User: One methionine sits at the centre of this site, on a helix, within reach of both chains of an antibody Fv. The target is an antibiotic biosynthesis monooxygenase family protein from Enterococcus. Here are the sequences, with each antibody chain numbered straight through from its own first residue.
Target: MSKAVWMFSFKLKKDVSEEEFIAATKKLHDEVVSKQKGFISWRQLLDEDVWIDLVTWETMEDAKKAMTAGSNNSTAKAFYSLLNMSSCKTKVLPVAAEY
Starting antibody: VH: DVQLQESGPSLVKPSQTLSLTCSVTGDSIINKLWSWIRKFPGNRLEYMGFVLSEFILFYNPSLKSRISITRDTSKNQYYLDLNSVTTEDTATYYCANETDYYWGQGTLVTVSA VL: DIVLTQSPATLSVTPGNSVSLSCRASQSISEELHWYQQKSHESPRLLIKYADELQSGIPSRFSGSGSGTDFTLSINSVETEDFGMYFCQQLYGLLRTFGGGTKLEIK

In silico complex, binder last:
């Protein structure tokens, strides 16, 4: 079974500070995402005003189960409420190779 | 040219499930925000929810126990299921794209015994 | 829920005159407000996005302003095709909400 990466890109709402967003990310990580089976890491990248979350999981099955656990969670909803939802793009991709 | 078209029954009996399909042509539903909105008699608009992916979706809390929004990317369609309908669910149902602001023409669904 | 209150409920105008439509939010929504037009038996049509951005293909006689809680849609020199319903929509919350609408009708 190969590792998997959840890739999620988005912009923030205009009135949301970077500090507020990073705090919401940490809360979602600590309370939900890091507790899911197969969680490896979460990297948060910034390209100008576009944020890119890369969440790495031990398997595709682990990634899919964890995404379901977060979708209706109140902490996840608080996180998504900070985003411009129309800008959101998401993929879940298997890791083909590592070097 | 992007077009959204709602399809499904125009008459549903109380306690049944209302099921609608939104067919999208001229664009892909992948990576975009797709929603269901309804307009009641008297011109009140209600947001029902959205789907971005199988894992990122939102439902109006007033409908949470009854609503499901799903999609099939191979058919370029997304769906509304509303369980346990009553006459108060009589409305015109719209599918809409919140990324590019396209709307379907709407379909009137009447809930009547 | 974020409540949007539109006023007036009905606005009668003679073509050629200018009008302003009001939308007030129950809390600050920043600039996260869209304006839609809906004519009888038609789908809503986006006019203004994010309070003041004119949608492509919409006549320049339409304009929007405001932020926070108070928003205005302005129609300069109303034309006969402008009569119909106007709705504001906020998208600040995950639960989008709509105003009750303003009916623009011929005087």
């Amino acid at each position: 079974m190969s590792k998997a990466v959840w890739m999620f890109s988005f912009k923030l709402k205009k009135d949301v500070s970077e500090e507020e967003f990073i705090a919401a990310t940490k809360k979602l990580h600590d309370e939900v995402v890091s507790k899911q089976k197969g969680f490896i890491s979460w990297r948060q990248l910034l390209d100008e005003d576009v944020w890119i979350d890369l969440v790495t999981w031990e398997t595709m099955e682990d990634a899919k189960k964890a995404m379901t656990a977060g979708s209706n969670n109140s902490t996840a909803k608080a996180f998504y409420s900070l985003l411009n939802m129309s800008s959101c793009k998401t993929k879940v991709l298997p890791v083909a190779a590592e070097y | 040219d992007v077009q959204l078209q709602e399809s499904g029954p125009s008459l549903v009996k109380p306690s049944q499930t209302l099921s609608l399909t939104c067919s999208v042509t001229g664009d892909s539903i992948i990576n975009k925000l797709w929603s269901w909105i309804r307009k009641f008699p008297g011109n009140r608009l209600e947001y029902m929810g959205f789907v971005l992916s199988e894992f990122i979706l939102f439902y109006n809390p007033s409908l949470k126990s009854r609503i499901s929004i799903t999609r099939d990317t191979s058919k370029n369609q997304y769906y509304l299921d509303l369980n346990s309908v009553t006459t108060e669910d009589t409305a015109t149902y719209y599918c809409a794209n919140e990324t590019d602001y396209y709307w379907g023409q709407g379909t009137l669904v009447t809930v009547s015994a | 829920d974020i409540v949007l209150t539109q006023s007036p409920a009905t606005l009668s105008v003679t073509p050629g005159n200018s009008v302003s439509l009001s939308c007030r939010a129950s809390q600050s929504i920043s600039e996260e407000l869209h304006w839609y037009q809906q004519k009888s038996h038609e789908s809503p049509r986006l006019l203004i996005k994010y309070a003041d951005e004119l949608q492509s293909g919409i006549p320049s006689r339409f304009s929007g302003s405001g932020s926070g809680t108070d928003f205005t849609l302005s129609i300069n020199s109303v034309e006969t095709e402008d009569f119909g319903m106007y709705f504001c929509q906020q998208l600040y919350g995950l639960l989008r909400t709509f105003g009750g609408g303003t009916k623009l009708e011929i005087k």
What holds the two together at the start?

Model: The methionine is target Met85. H:Leu33, H:Phe50 and L:Leu94 all pack against it. Around it, H:Ile56 packs on target Phe8, Tyr80 and Thr90, H:Phe55 covers Lys64 and Met67, and L:Glu31 forms a salt bridge with Lys14. L:Tyr92 contacts Lys13 and Asp15. All of this, structures and outcomes alike, comes from a prediction model; no experiment has tested it.

User: Take H:Ile29→Val first. Ile29 is in the first heavy-chain loop, CDR-H1, and has no steady contact with the target. Does trimming it matter?

Model: It is predicted to strengthen binding, so Val29 joins the running best. Val29 still has no steady contact of its own. Nearby, though, the side chain of H:Asn31 now hydrogen-bonds to the backbone of target Thr90. The slightly smaller side chain may let the loop settle differently, but the contacts don't prove it.

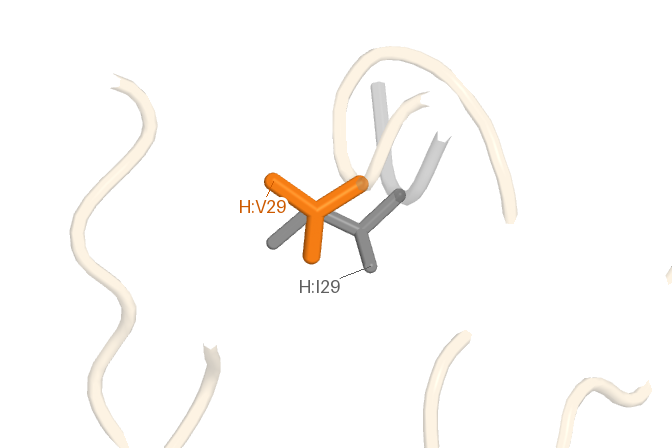
H:Ile29→Val, with the old side chain in gray and the new one in orange; target residues would be blue, but none is close enough to be drawn. Dashes in these pictures mark polar contacts in a single prediction; the text goes by what most predictions agree on, which may be fewer bonds.

User: Next, in the same loop, H:Asn31→Gln/H:Leu33→Thr. Asn31 packs on target Lys89 and bonds to the backbone of Thr90, while Leu33 packs on Met85. What happens when both change?

Model: The candidate ranks lower than the running best, which stays as it was. Gln31 packs on Lys91 instead, and its link to Thr90 now runs backbone to backbone. Thr33 hydrogen-bonds to the backbone of Met85. Elsewhere, H:Glu98 loses its backbone bond to Ser86, and L:Leu94 no longer packs on Ser81. Threonine offers Met85 less greasy surface than leucine, which may contribute, but the pair can't be separated.

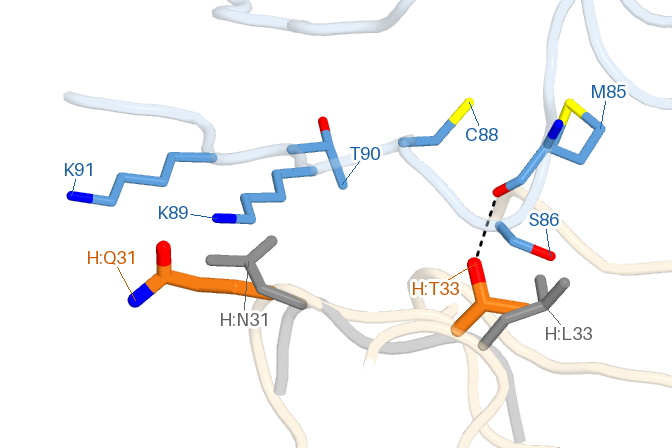
H:Asn31→Gln/H:Leu33→Thr beside target residues Met85, Lys89, Thr90 and Lys91.

User: What about putting acids in the second heavy-chain loop, CDR-H2, with H:Phe50→Glu/H:Leu52→Glu? Phe50 packs on Met85, and Leu52 packs on Cys88 and Thr90.

Model: Predicted affinity is about the same, and the running best is kept. Glu50 hardly meets Met85, but Glu52 packs on Lys89 and Thr90 and hydrogen-bonds to Thr90. H:Ser53 also bonds to Thr90, while L:Leu94 loses Met85 and L:Tyr92 loses its packing on Asp15. A fair inference is that new polar contacts offset lost greasy ones, though the two substitutions are only seen together.

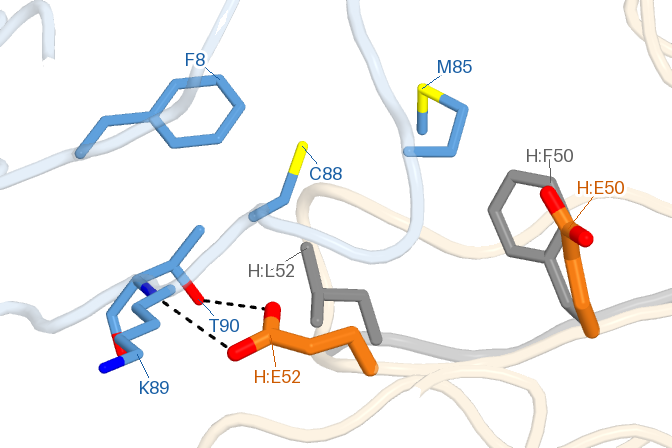
H:Phe50→Glu/H:Leu52→Glu beside target residues Met85, Cys88, Lys89 and Thr90.

User: On the light chain, consider L:Tyr92→Leu in CDR-L3. Tyr92 packs on target Lys13 and Asp15, hydrogen-bonds to Asp15, and uses its own backbone to bond to Lys13. Is the tyrosine needed?

Model: The substitution is expected to leave affinity roughly unchanged, so Tyr92 stays. Leu92 has only a faint contact with Lys13, and the backbone of neighbouring L:Leu91 takes over the bond to that lysine. That replacement bond may make up for part of what the tyrosine gave.

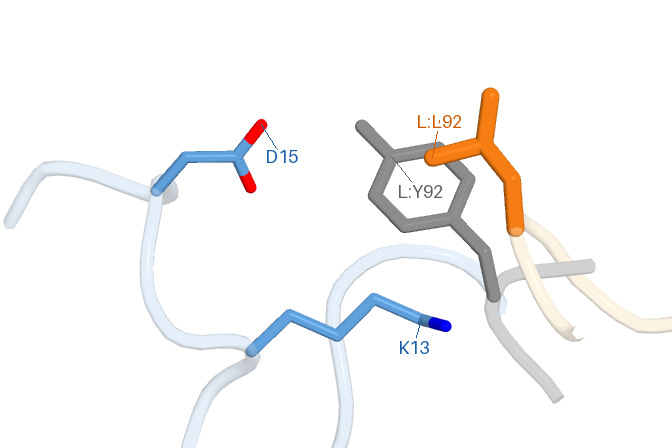
L:Tyr92→Leu beside target residues Lys13 and Asp15.

User: Now one substitution on each chain: H:Phe55→Tyr/L:Gly93→Ser. Phe55 packs on a helix at Lys64, Met67 and Thr68; Gly93 only grazes Lys13. Does adding two hydroxyls help?

Model: This pair is expected to hurt, and neither substitution is carried forward. Tyr55 and Ser93 keep the same contacts as the residues they replace. The visible loss is at H:Asn31, which gives up both Lys89 and its bond to Thr90. Why that happens isn't clear from the contacts, and neither substitution can be blamed alone.

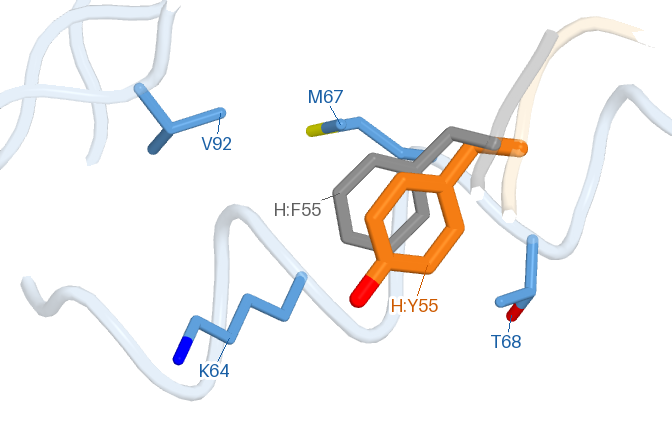
H:Phe55→Tyr, from the pair with L:Gly93→Ser, beside target residues Lys64, Met67 and Thr68.

User: L:Leu94 packs on target Lys77, Tyr80, Ser81 and Met85. What does L:Leu94→Tyr do there?

Model: It is predicted to weaken binding by a large margin, so Leu94 remains. Tyr94 keeps only a slight contact with Lys77 and loses the other three residues. The likely reason is size: the bulkier ring doesn't seem to fit where leucine did.

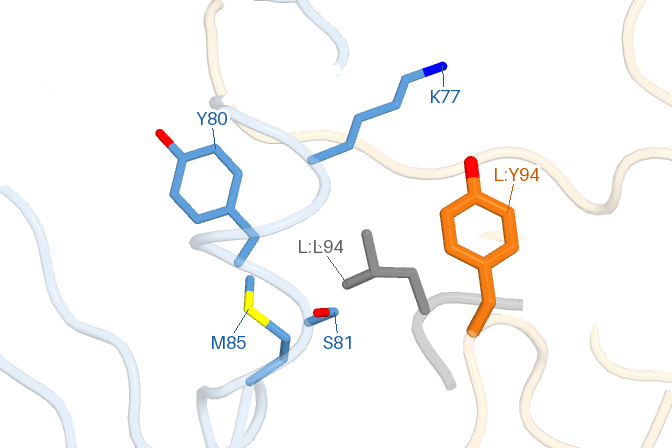
L:Leu94→Tyr beside target residues Lys77, Tyr80, Ser81 and Met85.

User: Back to the helix at Lys64, Met67 and Thr68. If the aromatic ring facing it goes, as in H:Phe55→Ile, is a smaller greasy side chain enough?

Model: The candidate ranks lower, and Phe55 is kept. Ile55 packs on Trp6 and Met67 but loses Lys64 and Thr68. L:Arg96 gains a hydrogen bond to Ser86, while H:Asn31 again loses Lys89 and Thr90. Isoleucine is smaller than phenylalanine and has no ring, so it probably covers this helix less well.

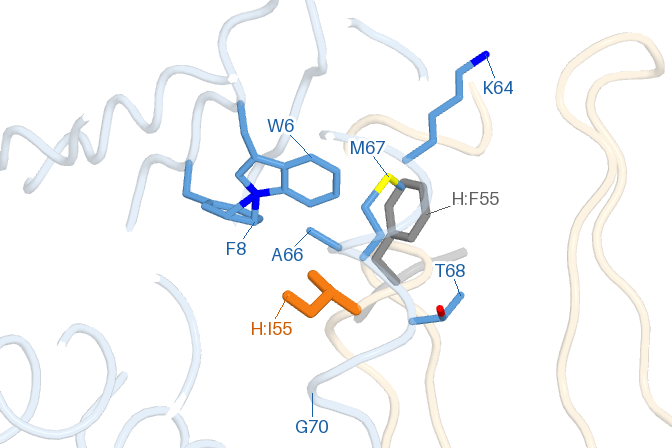
H:Phe55→Ile beside target residues Trp6, Lys64, Met67 and Thr68.

User: In the third heavy-chain loop, CDR-H3, the side chain of H:Thr99 hydrogen-bonds to the backbone of target Ser86. How does H:Thr99→Asn compare?

Model: Predicted affinity is higher, and Asn99 enters the running best alongside Val29. Asn99 makes the same kind of bond to the backbone of Ser86, while H:Glu98 loses its own backbone bond to that residue. On contacts alone this looks like a small loss, so they don't explain the gain.

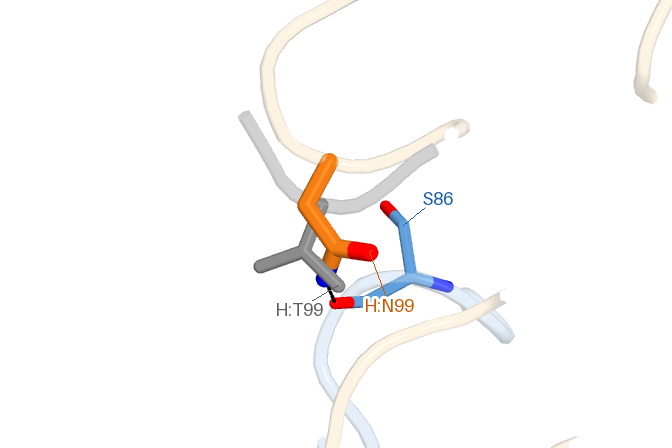
H:Thr99→Asn beside target residue Ser86.

User: Try H:Phe55→Tyr again, this time as H:Phe55→Tyr/L:Glu31→Asp. Phe55 still packs on Lys64, Met67 and Thr68, and L:Glu31, in CDR-L1, has its salt bridge to Lys14.

Model: The pair is expected to enhance affinity, and both substitutions are carried forward. Tyr55 now packs on Met67 alone. Asp31 keeps the salt bridge and also packs against Lys14. The shorter acid keeps the negative charge that suits a lysine, but nothing here shows which substitution brings the gain.

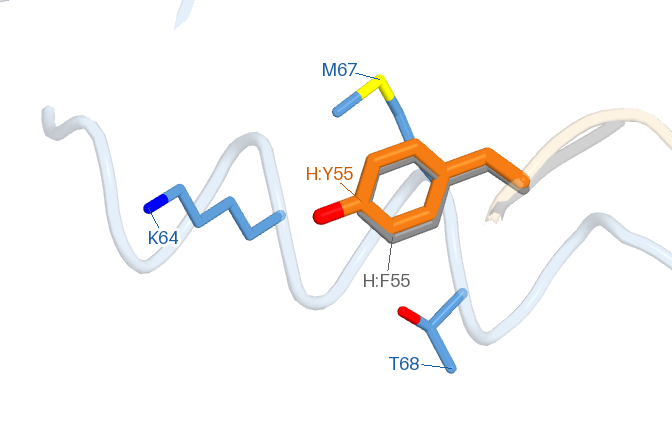
H:Phe55→Tyr, from the pair with L:Glu31→Asp, beside target residues Lys64, Met67 and Thr68.

User: Either side of Tyr55, consider H:Glu54→Gly/H:Ile56→Phe. Glu54 has no steady contact, and Ile56 packs on target Phe8, Tyr80 and Thr90.

Model: This candidate is predicted to weaken binding, so the running best stands. Phe56 shifts to Ser71, Lys77 and Tyr80, leaving Phe8 and Thr90, while Gly54 touches nothing steadily. H:Asn31 loses Lys89 and holds Thr90 only backbone to backbone, and H:Leu33 loses Ser86. The larger ring may be too big for the isoleucine's place, but the glycine could matter too.

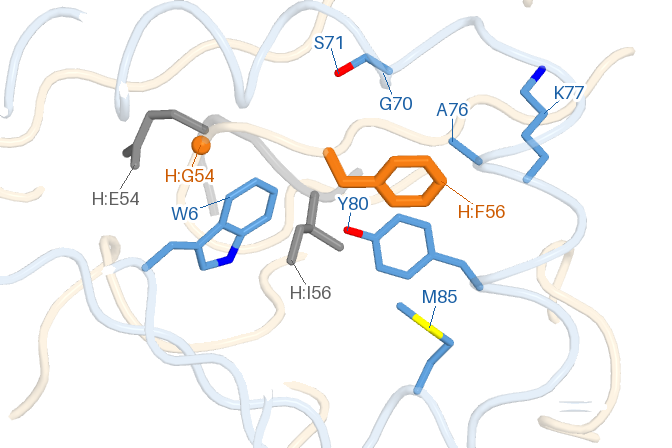
H:Glu54→Gly/H:Ile56→Phe beside target residues Ser71, Lys77 and Tyr80.

User: L:Arg96, in CDR-L3, just brushes Met85. Is L:Arg96→Lys, which keeps the positive charge, harmless?

Model: No, it is expected to reduce affinity, and Arg96 stays. Lys96 brushes Met85 just as arginine did, and no other contact changes. The contacts therefore give no reason for the drop.

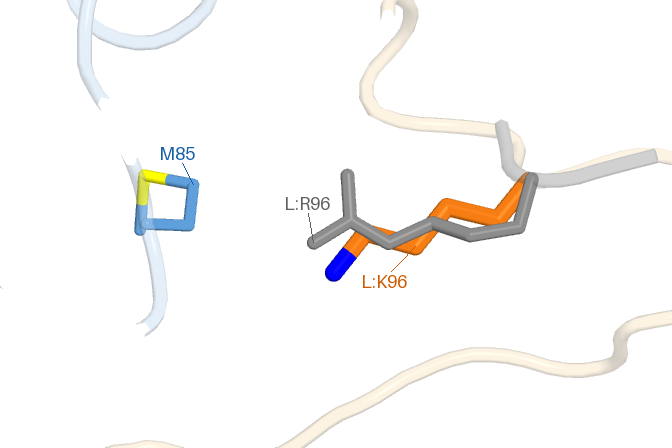
L:Arg96→Lys beside target residue Met85.

User: What if H:Ile56→Phe is made alone, with Glu54 left in place? Ile56 still packs on Phe8, Tyr80 and Thr90.

Model: It ranks far lower, and Ile56 is retained. Phe56 packs on Phe8, Tyr80 and Met85 but gives up Thr90. Around it, H:Leu33 loses Ser86, and L:Leu94 loses Lys77 and Ser81. This shows that phenylalanine is unfavourable here even without the glycine, probably because its bulk crowds its neighbours.

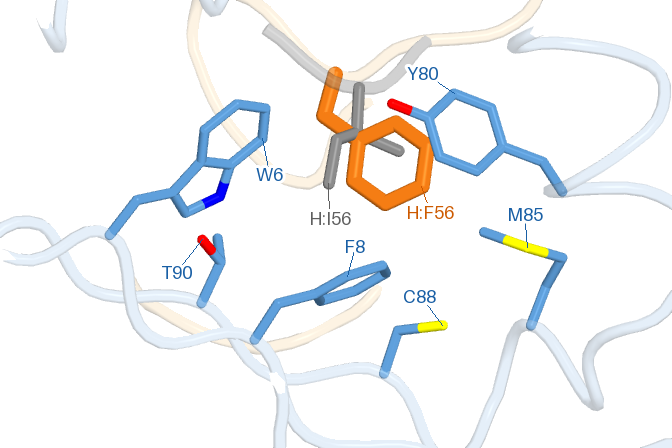
H:Ile56→Phe beside target residues Phe8, Tyr80, Met85 and Thr90.

User: H:Ser53, also in CDR-H2, only skims Thr90. Could a large aromatic there, H:Ser53→Tyr, pick up more of the target?

Model: It does pick up more, yet it is predicted to weaken binding greatly, and Ser53 stays. Tyr53 packs on Met67, Thr90 and Val92, and H:Asn99 gains a bond to the backbone of Cys88. In exchange, H:Asn31 loses Lys89 and its hydrogen bond to Thr90, and H:Leu33 loses Ser86. The large side chain probably earns its contacts by disturbing better ones.

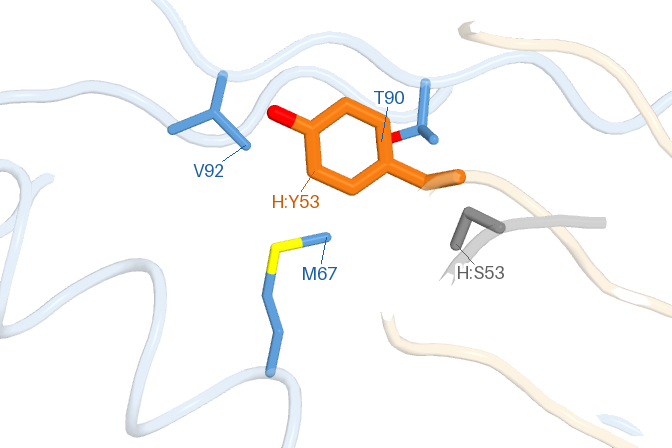
H:Ser53→Tyr beside target residues Met67, Thr90 and Val92.

User: H:Asn31 keeps coming up, with its packing on Lys89 and its bond to the backbone of Thr90. What does a longer, charged side chain do in H:Asn31→Arg?

Model: Predicted affinity is far lower, so Asn31 is kept. Arg31 packs on Lys91, placing two positive charges close together, and meets Thr90 only backbone to backbone. H:Leu33 loses Ser86 and H:Ile56 loses Thr90, despite new contacts from H:Leu52, H:Tyr55 and H:Asn99. Repulsion between like charges is the likeliest cause.

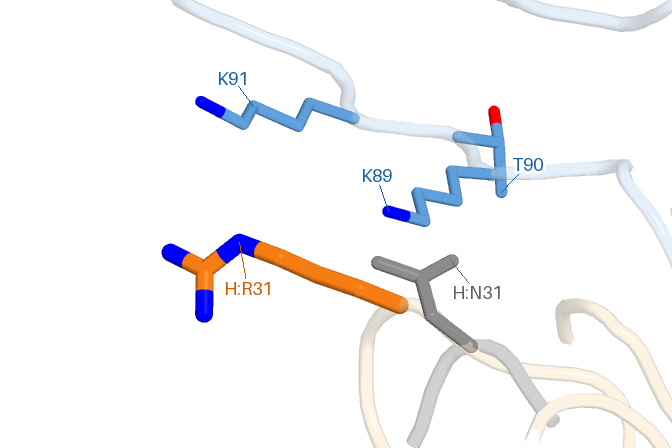
H:Asn31→Arg beside target residues Lys89, Thr90 and Lys91.

User: L:Tyr92→Leu made little difference earlier. Does it behave the same in the current running best, where Tyr92 has the same contacts with Lys13 and Asp15?

Model: Not quite: this time it is expected to hurt, and Tyr92 stays. Leu92 again has only a faint contact with Lys13, and L:Leu91 again supplies a backbone bond. L:Glu32 even gains a salt bridge to Lys13, but L:Asp31 stops packing on Lys14. Leucine can't replace tyrosine's hydrogen bond to Asp15, which may count for more in this background.

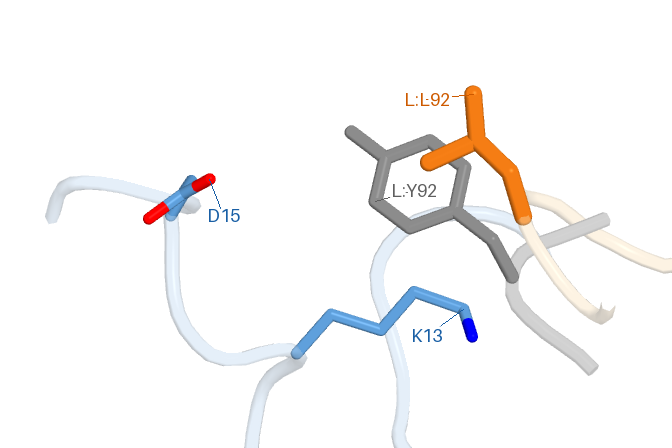
L:Tyr92→Leu, in the later background, beside target residues Lys13 and Asp15.

User: Which design is the overall best, then?

Model: It is the running best carrying H:Ile29→Val, H:Thr99→Asn, H:Phe55→Tyr and L:Glu31→Asp. It is predicted to bind far more strongly than the starting antibody, with a confidently modelled interface.
Final antibody: VH: DVQLQESGPSLVKPSQTLSLTCSVTGDSVINKLWSWIRKFPGNRLEYMGFVLSEYILFYNPSLKSRISITRDTSKNQYYLDLNSVTTEDTATYYCANENDYYWGQGTLVTVSA VL: DIVLTQSPATLSVTPGNSVSLSCRASQSISDELHWYQQKSHESPRLLIKYADELQSGIPSRFSGSGSGTDFTLSINSVETEDFGMYFCQQLYGLLRTFGGGTKLEIK

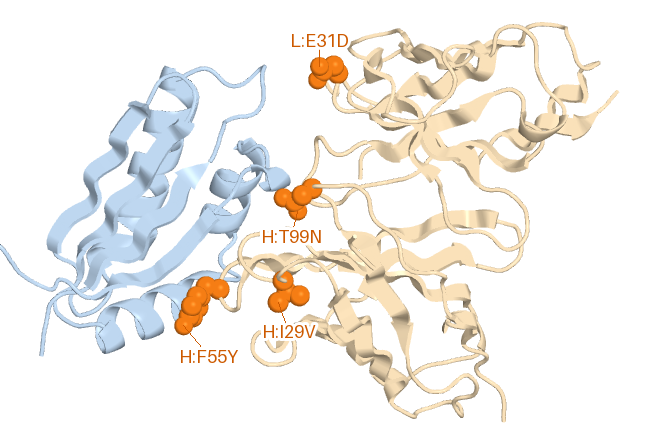
The whole final complex, with the target in pale blue, the antibody in pale orange, and the side chains that differ from the start as orange spheres.

User: So what does this target want from a binder?

Model: The predictions favor a snug, greasy centre with polar contacts around it. At the centre, L:Leu94 and H:Ile56 should stay compact and aliphatic, since an aromatic ring at either place is predicted to cost a lot. H:Leu33 probably belongs with them, though it was only changed together with Asn31. H:Phe50 and H:Leu52 look more tolerant, because the double glutamate came out about level.

Towards Lys89 and Thr90, a short, neutral, polar side chain suits H:31. Arginine is strongly disfavored near Lys91, and glutamine ranked lower, though only alongside Leu33→Thr. H:53 should stay small. Facing Met67, an aromatic at H:55 is preferred to isoleucine; tyrosine's own merit is unsettled, as it fell with one partner and rose with another.

At the lysine-rich loop, an acid at L:31 suits Lys14, and tyrosine at L:92 is the safer choice beside Lys13 and Asp15. Asparagine at H:99, valine at H:29 and arginine at L:96 are also favored, for reasons the contacts don't show. Above all, avoid bulk that wins new contacts by upsetting Asn31 or Leu33, and avoid positive charge near the target's lysines.